Engineer: The target is a DUF19 domain-containing protein from Caenorhabditis nigoni: MKLLGFPILLILLHVANGSDGKFRKLCLDMFNKERYEVAKEKGWANMNQLEYGERHEKLIQDTFDVYEDRCINRNVTTVLKNLQNMDNIIKIVLNPDSVKKYIGDVGSQKAACAYKKCKETGVETLAIAVDINSLVDPINGSPGSACPNNRQPDVQMLCELKKKKSN

The starting design is an 87-residue minibinder: YEETVRRLYDAVVESVRSGEVKQAAIDAVVALFESGLTAAQIVKRFREEMAKRIEEAGGHLSPEEQEFADASEKLAIELLLSYLASQ

Here is the predicted structure of the unmutated complex.
């Protein structure tokens, strides 16, 4: 119940406003908030800040399209492997109870959300996609204290991508 | 692409039986996407082929046979989506 409540309220507000940009930002903020909490709880120094992944969002939409005529009533977790590069896996999670399992990988870089309501059953689904990088292990320490070279601690002490200095 | 759907079906079924994804299944997935089909169209055709095979076998599935059919469809879907993820 409590885990299901945090995305449903945001979906309803977003649908009422009709803004995809606000939905994407709320989605990303929820991921990064949870990742900070995981990094703090576990003592992990290298938790990346996620950026929104439009490609990840498209993969969720493709998954909805594949299952559309069946109107999924069950929790579904799909693990997508890169058939040409096995080091990078994208997880698509249709089950809100499983979200915490997949949002705490320190090496993740991008995430997305998408919403679908099944016309036949009325079931509302908030799906997430997040990349997993099994080659990156957690480093023990204060959050943000051991970011990769191309990243730096943000205000939440997640490892944010460094901005270009040009201009 | 009707022949390629049949090849995908056969390769997926063999992959489920053996516990290892066969290269023929991956090759069929690539060929179907290269012919211009979407993942949803491929899944629809895969389900139609499965339905034909079930009807040819008498139209009645034991619980074990239903579980196998579900596993075959799941693998086909995972291969299709994994291809898209690799693009």
């Amino acid at each position: 119940m409590k885990l299901l409540g945090f995305p449903i309220l945001l979906i309803l507000l977003h649908v009422a406003n009709g803004s995809d940009g606000k939905f994407r930002k709320l989605c990303l903020d929820m991921f990064n908030k949870e990742r900070y909490e995981v990094a703090k709880e576990k003592g992990w120094a290298n938790m990346n800040q996620l950026e929104y992944g439009e490609r990840h969002e498209k993969l969720i939409q493709d998954t909805f399209d594949v299952y559309e005529d069946r109107c999924i009533n069950r929790n579904v977790t799909t693990v997508l492997k890169n058939l040409q590069n096995m080091d990078n896996i994208i997880k698509i999670v249709l089950n809100p109870d499983s979200v915490k399992k997949y949002i705490g990988d320190v090496g993740s870089q991008k995430a997305a959300c998408a919403y679908k309501k099944c016309k036949e059953t009325g079931v509302e689904t908030l799906a997430i996609a997040v990349d997993i990088n099994s080659l990156v292990d957690p480093i023990n320490g204060s959050p943000g204290s051991a970011c990769p070279n191309n990243r730096q601690p943000d205000v939440q002490m997640l490892c944010e991508l460094k901005k270009k200095k040009s201009n | 692409y009707e022949e390629t759907v049949r090849r995908l079906y056969d390769a997926v079924v063999e992959s489920v039986r053996s516990g290892e994804v066969k290269q023929a299944a991956i090759d069929a997935v690539v060929a179907l996407f290269e012919s211009g089909l979407t993942a949803a169209q491929i899944v629809k055709r895969f389900r139609e082929e499965m339905a034909k095979r079930i009807e040819e076998a008498g139209g009645h599935l034991s619980p074990e046979e239903q579980e196998f059919a579900d596993a075959s469809e799941k693998l086909a879907i995972e291969l299709l989506l994994s291809y898209l993820a690799s693009q």

Where do they meet?

Analyst: The target site has a helical part, with Arg55, Leu59, Asp62, Thr63, Asp65, Val66 and Tyr67, and a strand from Thr77 to Lys81. Loops add Arg70, Asn82, Leu83 and Met86. The binder approaches mainly with helix 4, supported by helix 3. Every structure and outcome here is a prediction, with no measurement behind it.

Engineer: The first round is R47F, in binder helix 3. How does it fare?

Analyst: It ranks worse than the start. Binder Arg47 forms a salt bridge with target Asp69 and lies against target Arg70 despite their like charges. Phenylalanine removes that repulsion but cannot form polar contacts, which may be the greater cost. Its pose is uncertain.

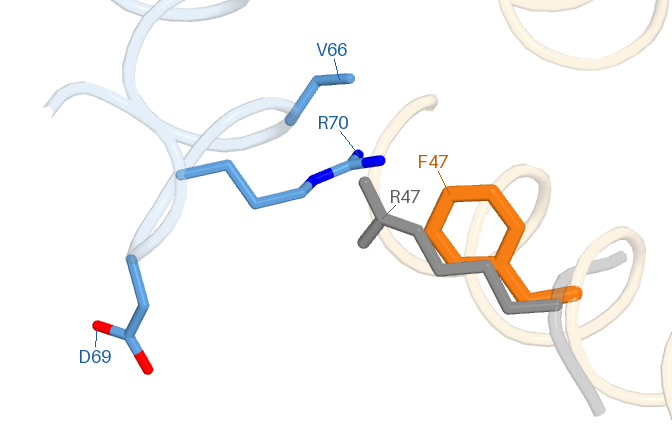
R47F beside target Val66, Asp69 and Arg70, with the old side chain gray, the new one orange and target residues blue. These views use one predicted model apiece and draw its polar contacts as dashes; a bond that most other predictions lack is treated as absent in the text.

Engineer: What about R47Y?

Analyst: That is far inferior to the start by the score, with no reliable pose. Even with a hydroxyl, an aromatic ring seems a poor substitute for arginine's flexible, charged chain.

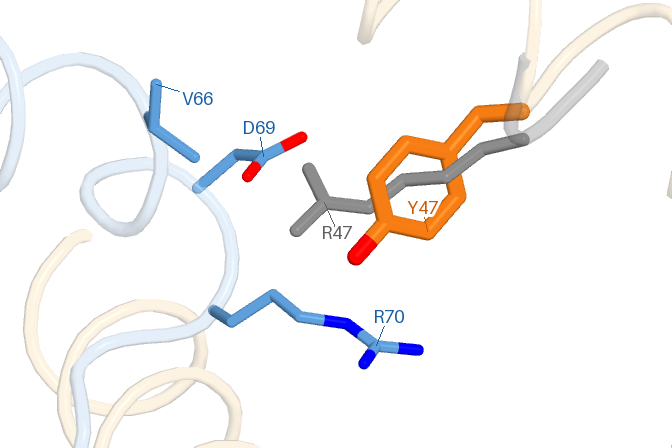
R47Y laid onto the earlier pose, near target Val66, Asp69 and Arg70.

Engineer: And A39K, in the same helix?

Analyst: It ranks about level, so the start remains the current lead. Binder Ala39 only grazes target Val66, whereas lysine rests against it and forms salt bridges with target Asp62 and Asp65. Other contacts come and go, and binder Ser82 loses its hydrogen bond to the target backbone, so gains and losses may cancel.

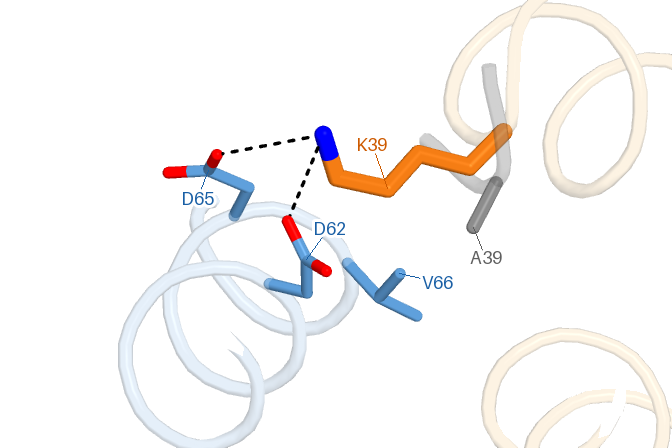
A39K with target Asp62, Asp65 and Val66.

Engineer: How does S82I do, in helix 4?

Analyst: It is predicted to bind far worse. Binder Ser82 hydrogen-bonds to the backbone of target Lys81 and touches target Leu83. Isoleucine removes the hydroxyl and adds bulk, and either could explain why the binder has no dependable placement.

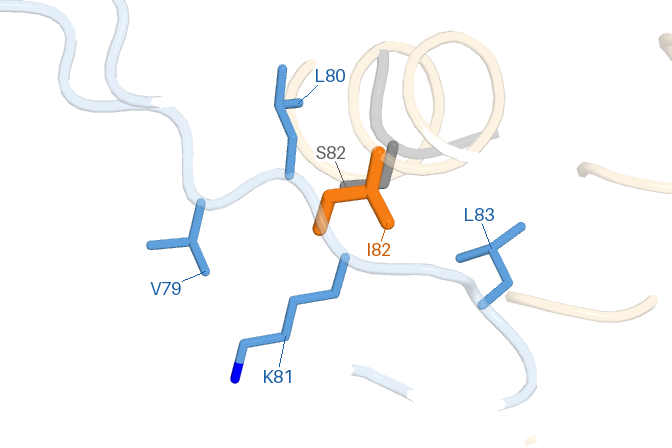
S82I with target Val79, Leu80, Lys81 and Leu83.

Engineer: Next come E73A and L81H together, both in helix 4.

Analyst: The pair ranks far worse, and its pose is unresolved. Alanine cannot keep the salt bridge from binder Glu73 to target Arg70. Histidine puts a polar ring where binder Leu81 fits against target Asp62, Thr63 and Leu80. Either change could be responsible.

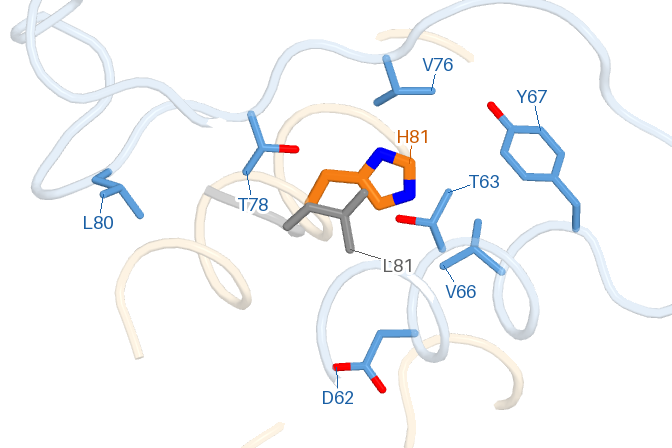
L81H among target Asp62, Thr63, Val66, Tyr67 and Leu80.

Engineer: What does I77W do, midway along that helix?

Analyst: By the score, it is far inferior. Binder Ile77 makes hydrophobic contact with target Val66 and Tyr67. Tryptophan is hydrophobic too, so its size or shape is the likelier problem, though there is no trustworthy pose to confirm that.

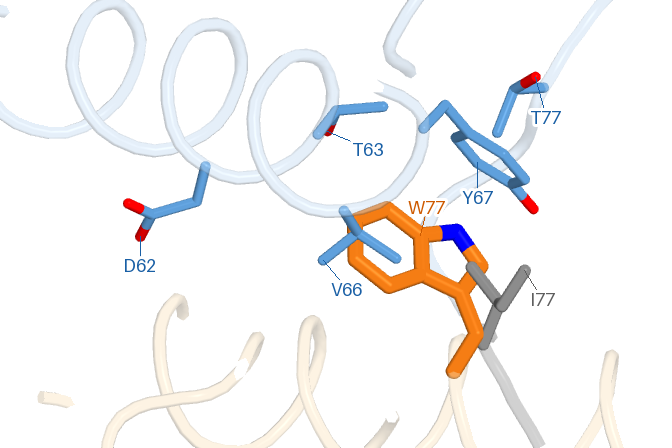
I77W near target Asp62, Thr63, Val66 and Tyr67.

Engineer: And L81G with L84E, further along?

Analyst: Predicted binding is much worse, with no settled pose. Glycine removes the side chain of binder Leu81 and tends to loosen helices. Binder Leu84 lies against target Asp62, which might repel a glutamate. This round cannot separate those effects.

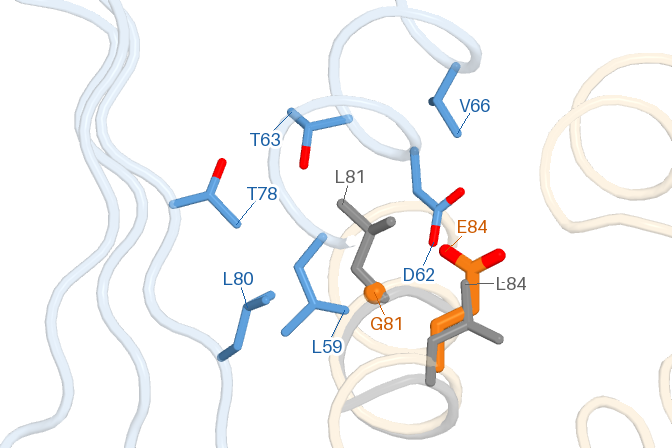
L81G and L84E laid onto the earlier pose, near target Leu59, Asp62, Thr63 and Leu80.

Engineer: How about S82V?

Analyst: It ranks far worse and cannot be placed reliably. Valine is smaller than isoleucine but still branched and without a hydroxyl, suggesting that this spot beside the target backbone suits a small polar residue.

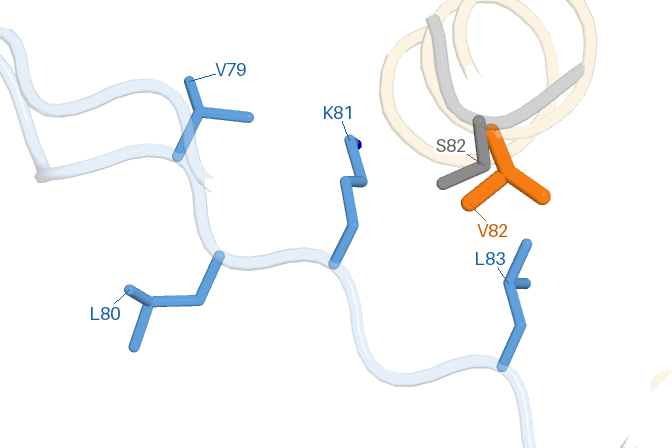
S82V with target Val79, Leu80, Lys81 and Leu83.

Engineer: The next round pairs A39E with S86P, at the end of helix 4.

Analyst: That design is far inferior by the score. Glutamate at binder position 39 would approach the acidic target Asp62 and Asp65. Binder Ser86 touches target Asn82, and proline could distort that helical turn. With two changes and an uncertain pose, both explanations are tentative.

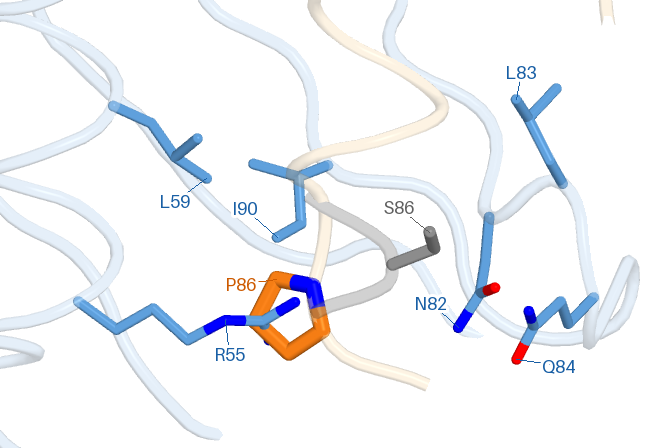
S86P laid onto the earlier pose, near target Arg55, Asn82 and Leu83.

Engineer: What happens with E73L and S82K?

Analyst: They are predicted to bind far worse, and no clear pose emerges. The binder gives up both the acid that pairs with target Arg70 and the serine that bonds to target Lys81. Either loss could account for it.

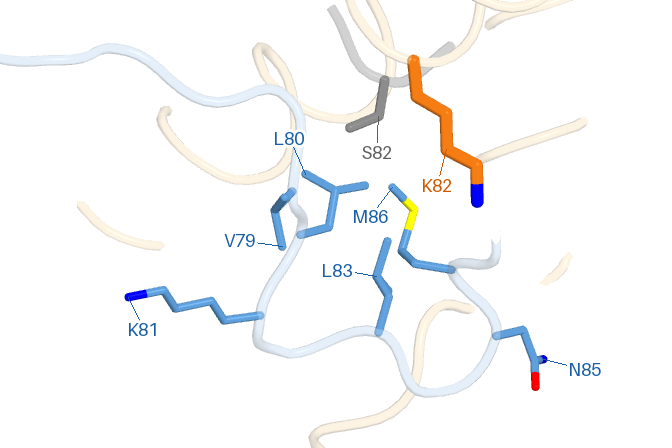
S82K near target Leu80, Lys81, Leu83 and Met86.

Engineer: And R47H with E73L?

Analyst: This ranks far worse, again without a credible pose. Binder Arg47 and Glu73 form salt bridges to target Asp69 and Arg70 respectively. A mostly neutral histidine and a nonpolar leucine probably match that charged patch poorly.

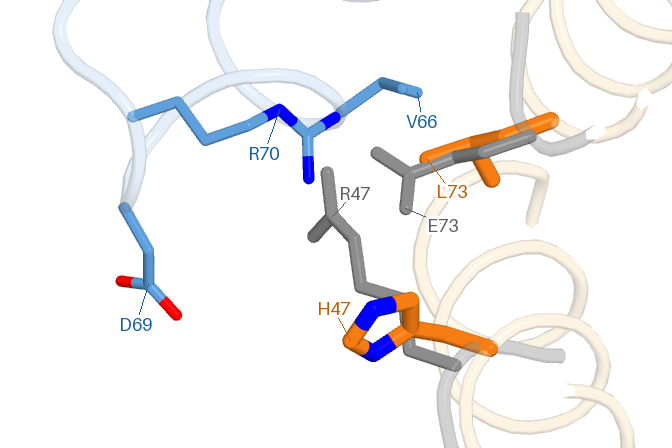
R47H and E73L with target Val66, Asp69 and Arg70.

Engineer: What about A31E, in helix 2?

Analyst: It ranks better and becomes the current lead. Neither alanine nor glutamate here keeps contact with the target. Elsewhere, binder Lys74 and Glu78 gain hydrogen bonds to the backbone of target Val76 and Thr78. Binder Leu81 and Ala85 leave target Leu80, and binder Ser82 loses its bond to target Lys81. The benefit appears indirect, and these shifts do not establish its cause.

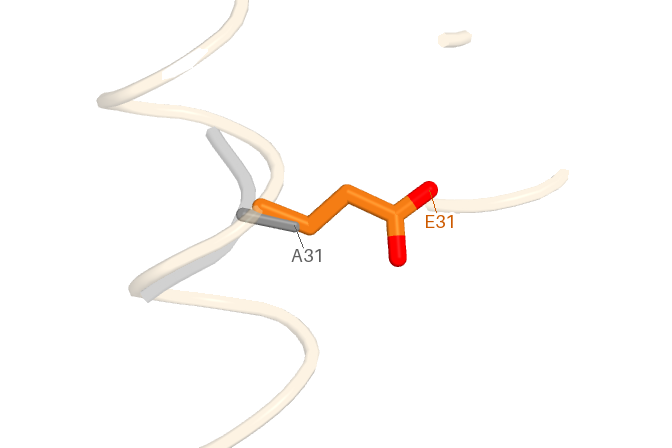
A31E, with no target residue close enough to draw.

Engineer: With A31E carried forward, how do L81I and S82E fare?

Analyst: They are far inferior by the score, with no firm placement. In the current lead, binder Leu81 touches target Asp62, Thr63 and Val79, while binder Ser82 bonds to the backbone of target Leu80. Replacing serine may suffice to explain the drop, though isoleucine's different branching could also matter.

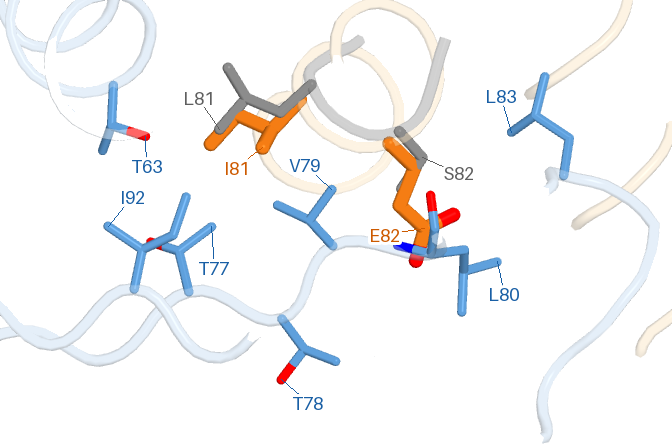
L81I and S82E laid onto the earlier pose, near target Thr63, Val79, Leu80 and Leu83.

Engineer: Next are E14A in helix 1 and Q41E in helix 3.

Analyst: Together they are predicted to bind far better, and both join the current lead. Neither position has a lasting target contact before or after. Binder Val21, Ala40 and Leu81 pick up contacts with target Met86, Asp65 and Leu80 respectively, while the backbone bonds from binder Lys74 and Glu78 disappear. The binder may sit differently, but the contacts do not explain why, and neither change can be credited alone.

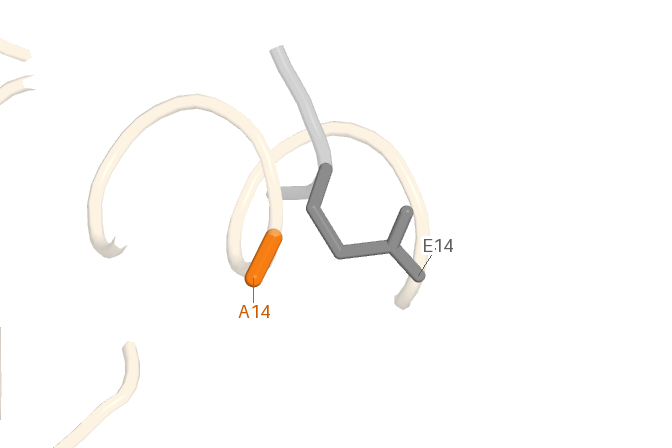
E14A, with no target residue within drawing range.

Engineer: What does S86K do to that design?

Analyst: It ranks far worse. Binder Ser86 now only brushes target Leu83, and lysine scarcely reaches target Arg55. Contacts elsewhere vanish, including binder Val21 with target Met86 and the bond from binder Arg47 to the backbone of target Val66. A long positive chain near an arginine may unsettle the fit.

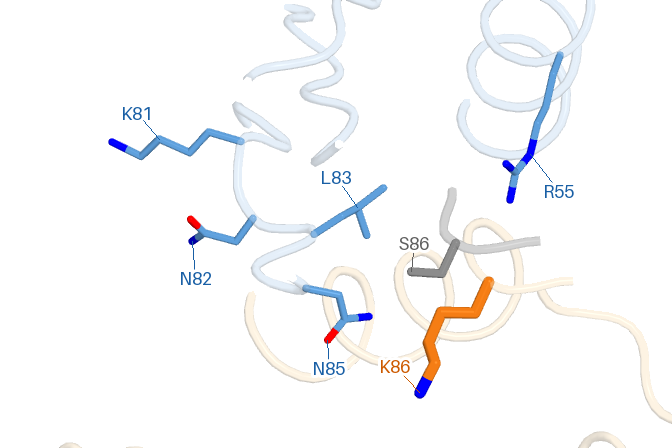
S86K near target Arg55, Lys81, Asn82 and Leu83.

Engineer: And L84K with A85M, just before it?

Analyst: By the score, that pair is far inferior. Lysine keeps leucine's contact with target Asp62 and adds a salt bridge, but sits near the positive target Lys58. Methionine keeps alanine's contact with target Leu59 and reaches target Leu80, Lys81, Asn82 and Ile90, but the backbone bond to target Arg55 goes. So does the bridge from binder Glu73 to target Arg70. The added contacts apparently fail to repay these costs.

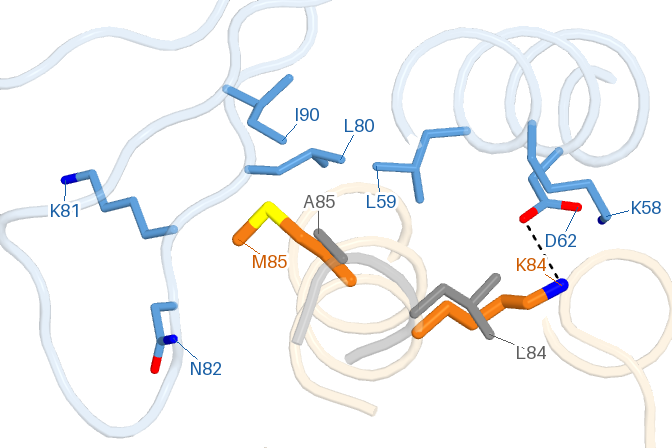
L84K and A85M with target Lys58, Leu59, Asp62, Leu80 and Ile90.

Engineer: How about L81R and S82L?

Analyst: They are predicted to bind far worse, and the pose is doubtful. Arginine brings length and charge where binder Leu81 nestles against target Thr63 and Leu80. Leucine cannot supply the side-chain bond that binder Ser82 again makes to target Lys81 in the current lead. Both could contribute.

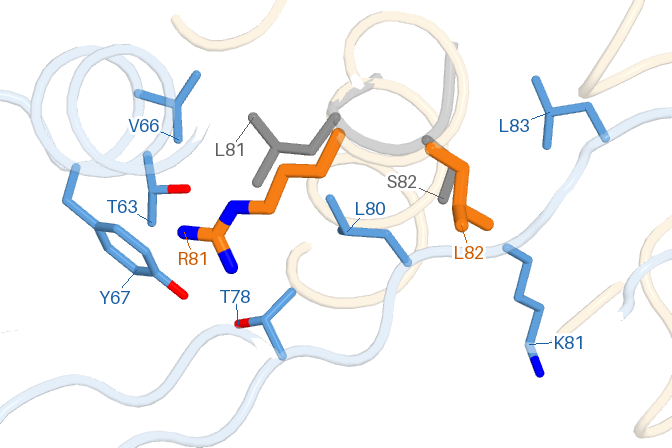
L81R and S82L laid onto the earlier pose, near target Thr63, Leu80, Lys81 and Leu83.

Engineer: What about E2S in helix 1 with L80A in helix 4?

Analyst: This pair is superior by the score, and both changes are kept. Neither binder position steadily touches the target before or after. Binder Tyr83 gains contact with target Leu83, binder Ala85 meets target Leu80, and binder Ser86 bonds to the backbone of target Lys81. The end of helix 4 may settle more closely, though which change matters is unknown.

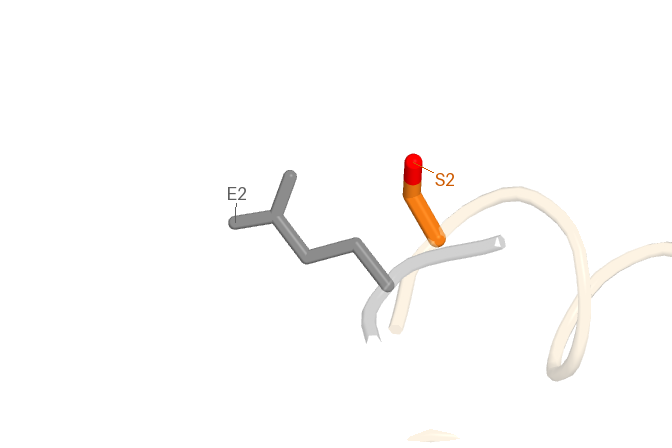
E2S, with no target residue near enough to show.

Engineer: Which design is best overall?

Analyst: The one carrying E2S, E14A, A31E, Q41E and L80A. It ranks far better than the start, and its interface is predicted with confidence: YSETVRRLYDAVVASVRSGEVKQAAIDAVVELFESGLTAAEIVKRFREEMAKRIEEAGGHLSPEEQEFADASEKLAIELALSYLASQ

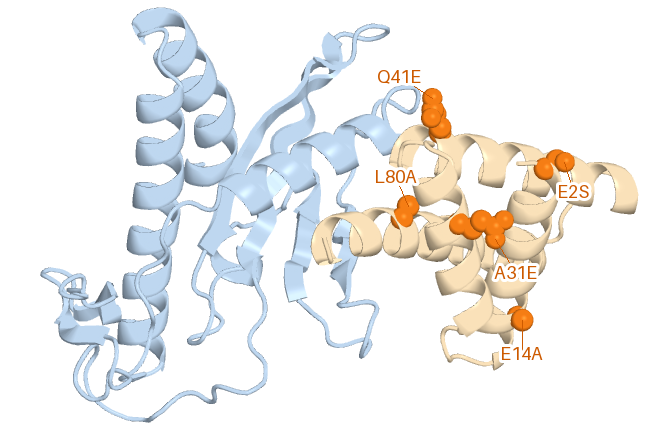
The final complex, with the target pale blue, the binder pale orange and the side chains changed from the start as orange spheres.

Engineer: So what does this target want from a binder?

Analyst: The predictions favor moderately sized aliphatic side chains at the centre: binder Val43 and Ile77 on target Val66, and binder Leu81 between target Thr63 and Leu80. They favor small residues toward the end of helix 4, where binder Ser82 and Ser86 hydrogen-bond to the target backbone and binder Ala85 meets target Arg55 and Leu59. They also favor keeping binder Arg47, which ends up bonded to the backbone of target Val66, and binder Glu73 opposite target Arg70. The evidence for binder Glu73, Leu81, Leu84 and Ala85 is less direct, since they change only in pairs.

On the binder, the predictions argue against aromatic rings at 47, tryptophan at 77, larger residues at 82 and lysine at 86. Every predicted gain comes from positions without steady target contact, which favors preserving the contact residues and varying those around them.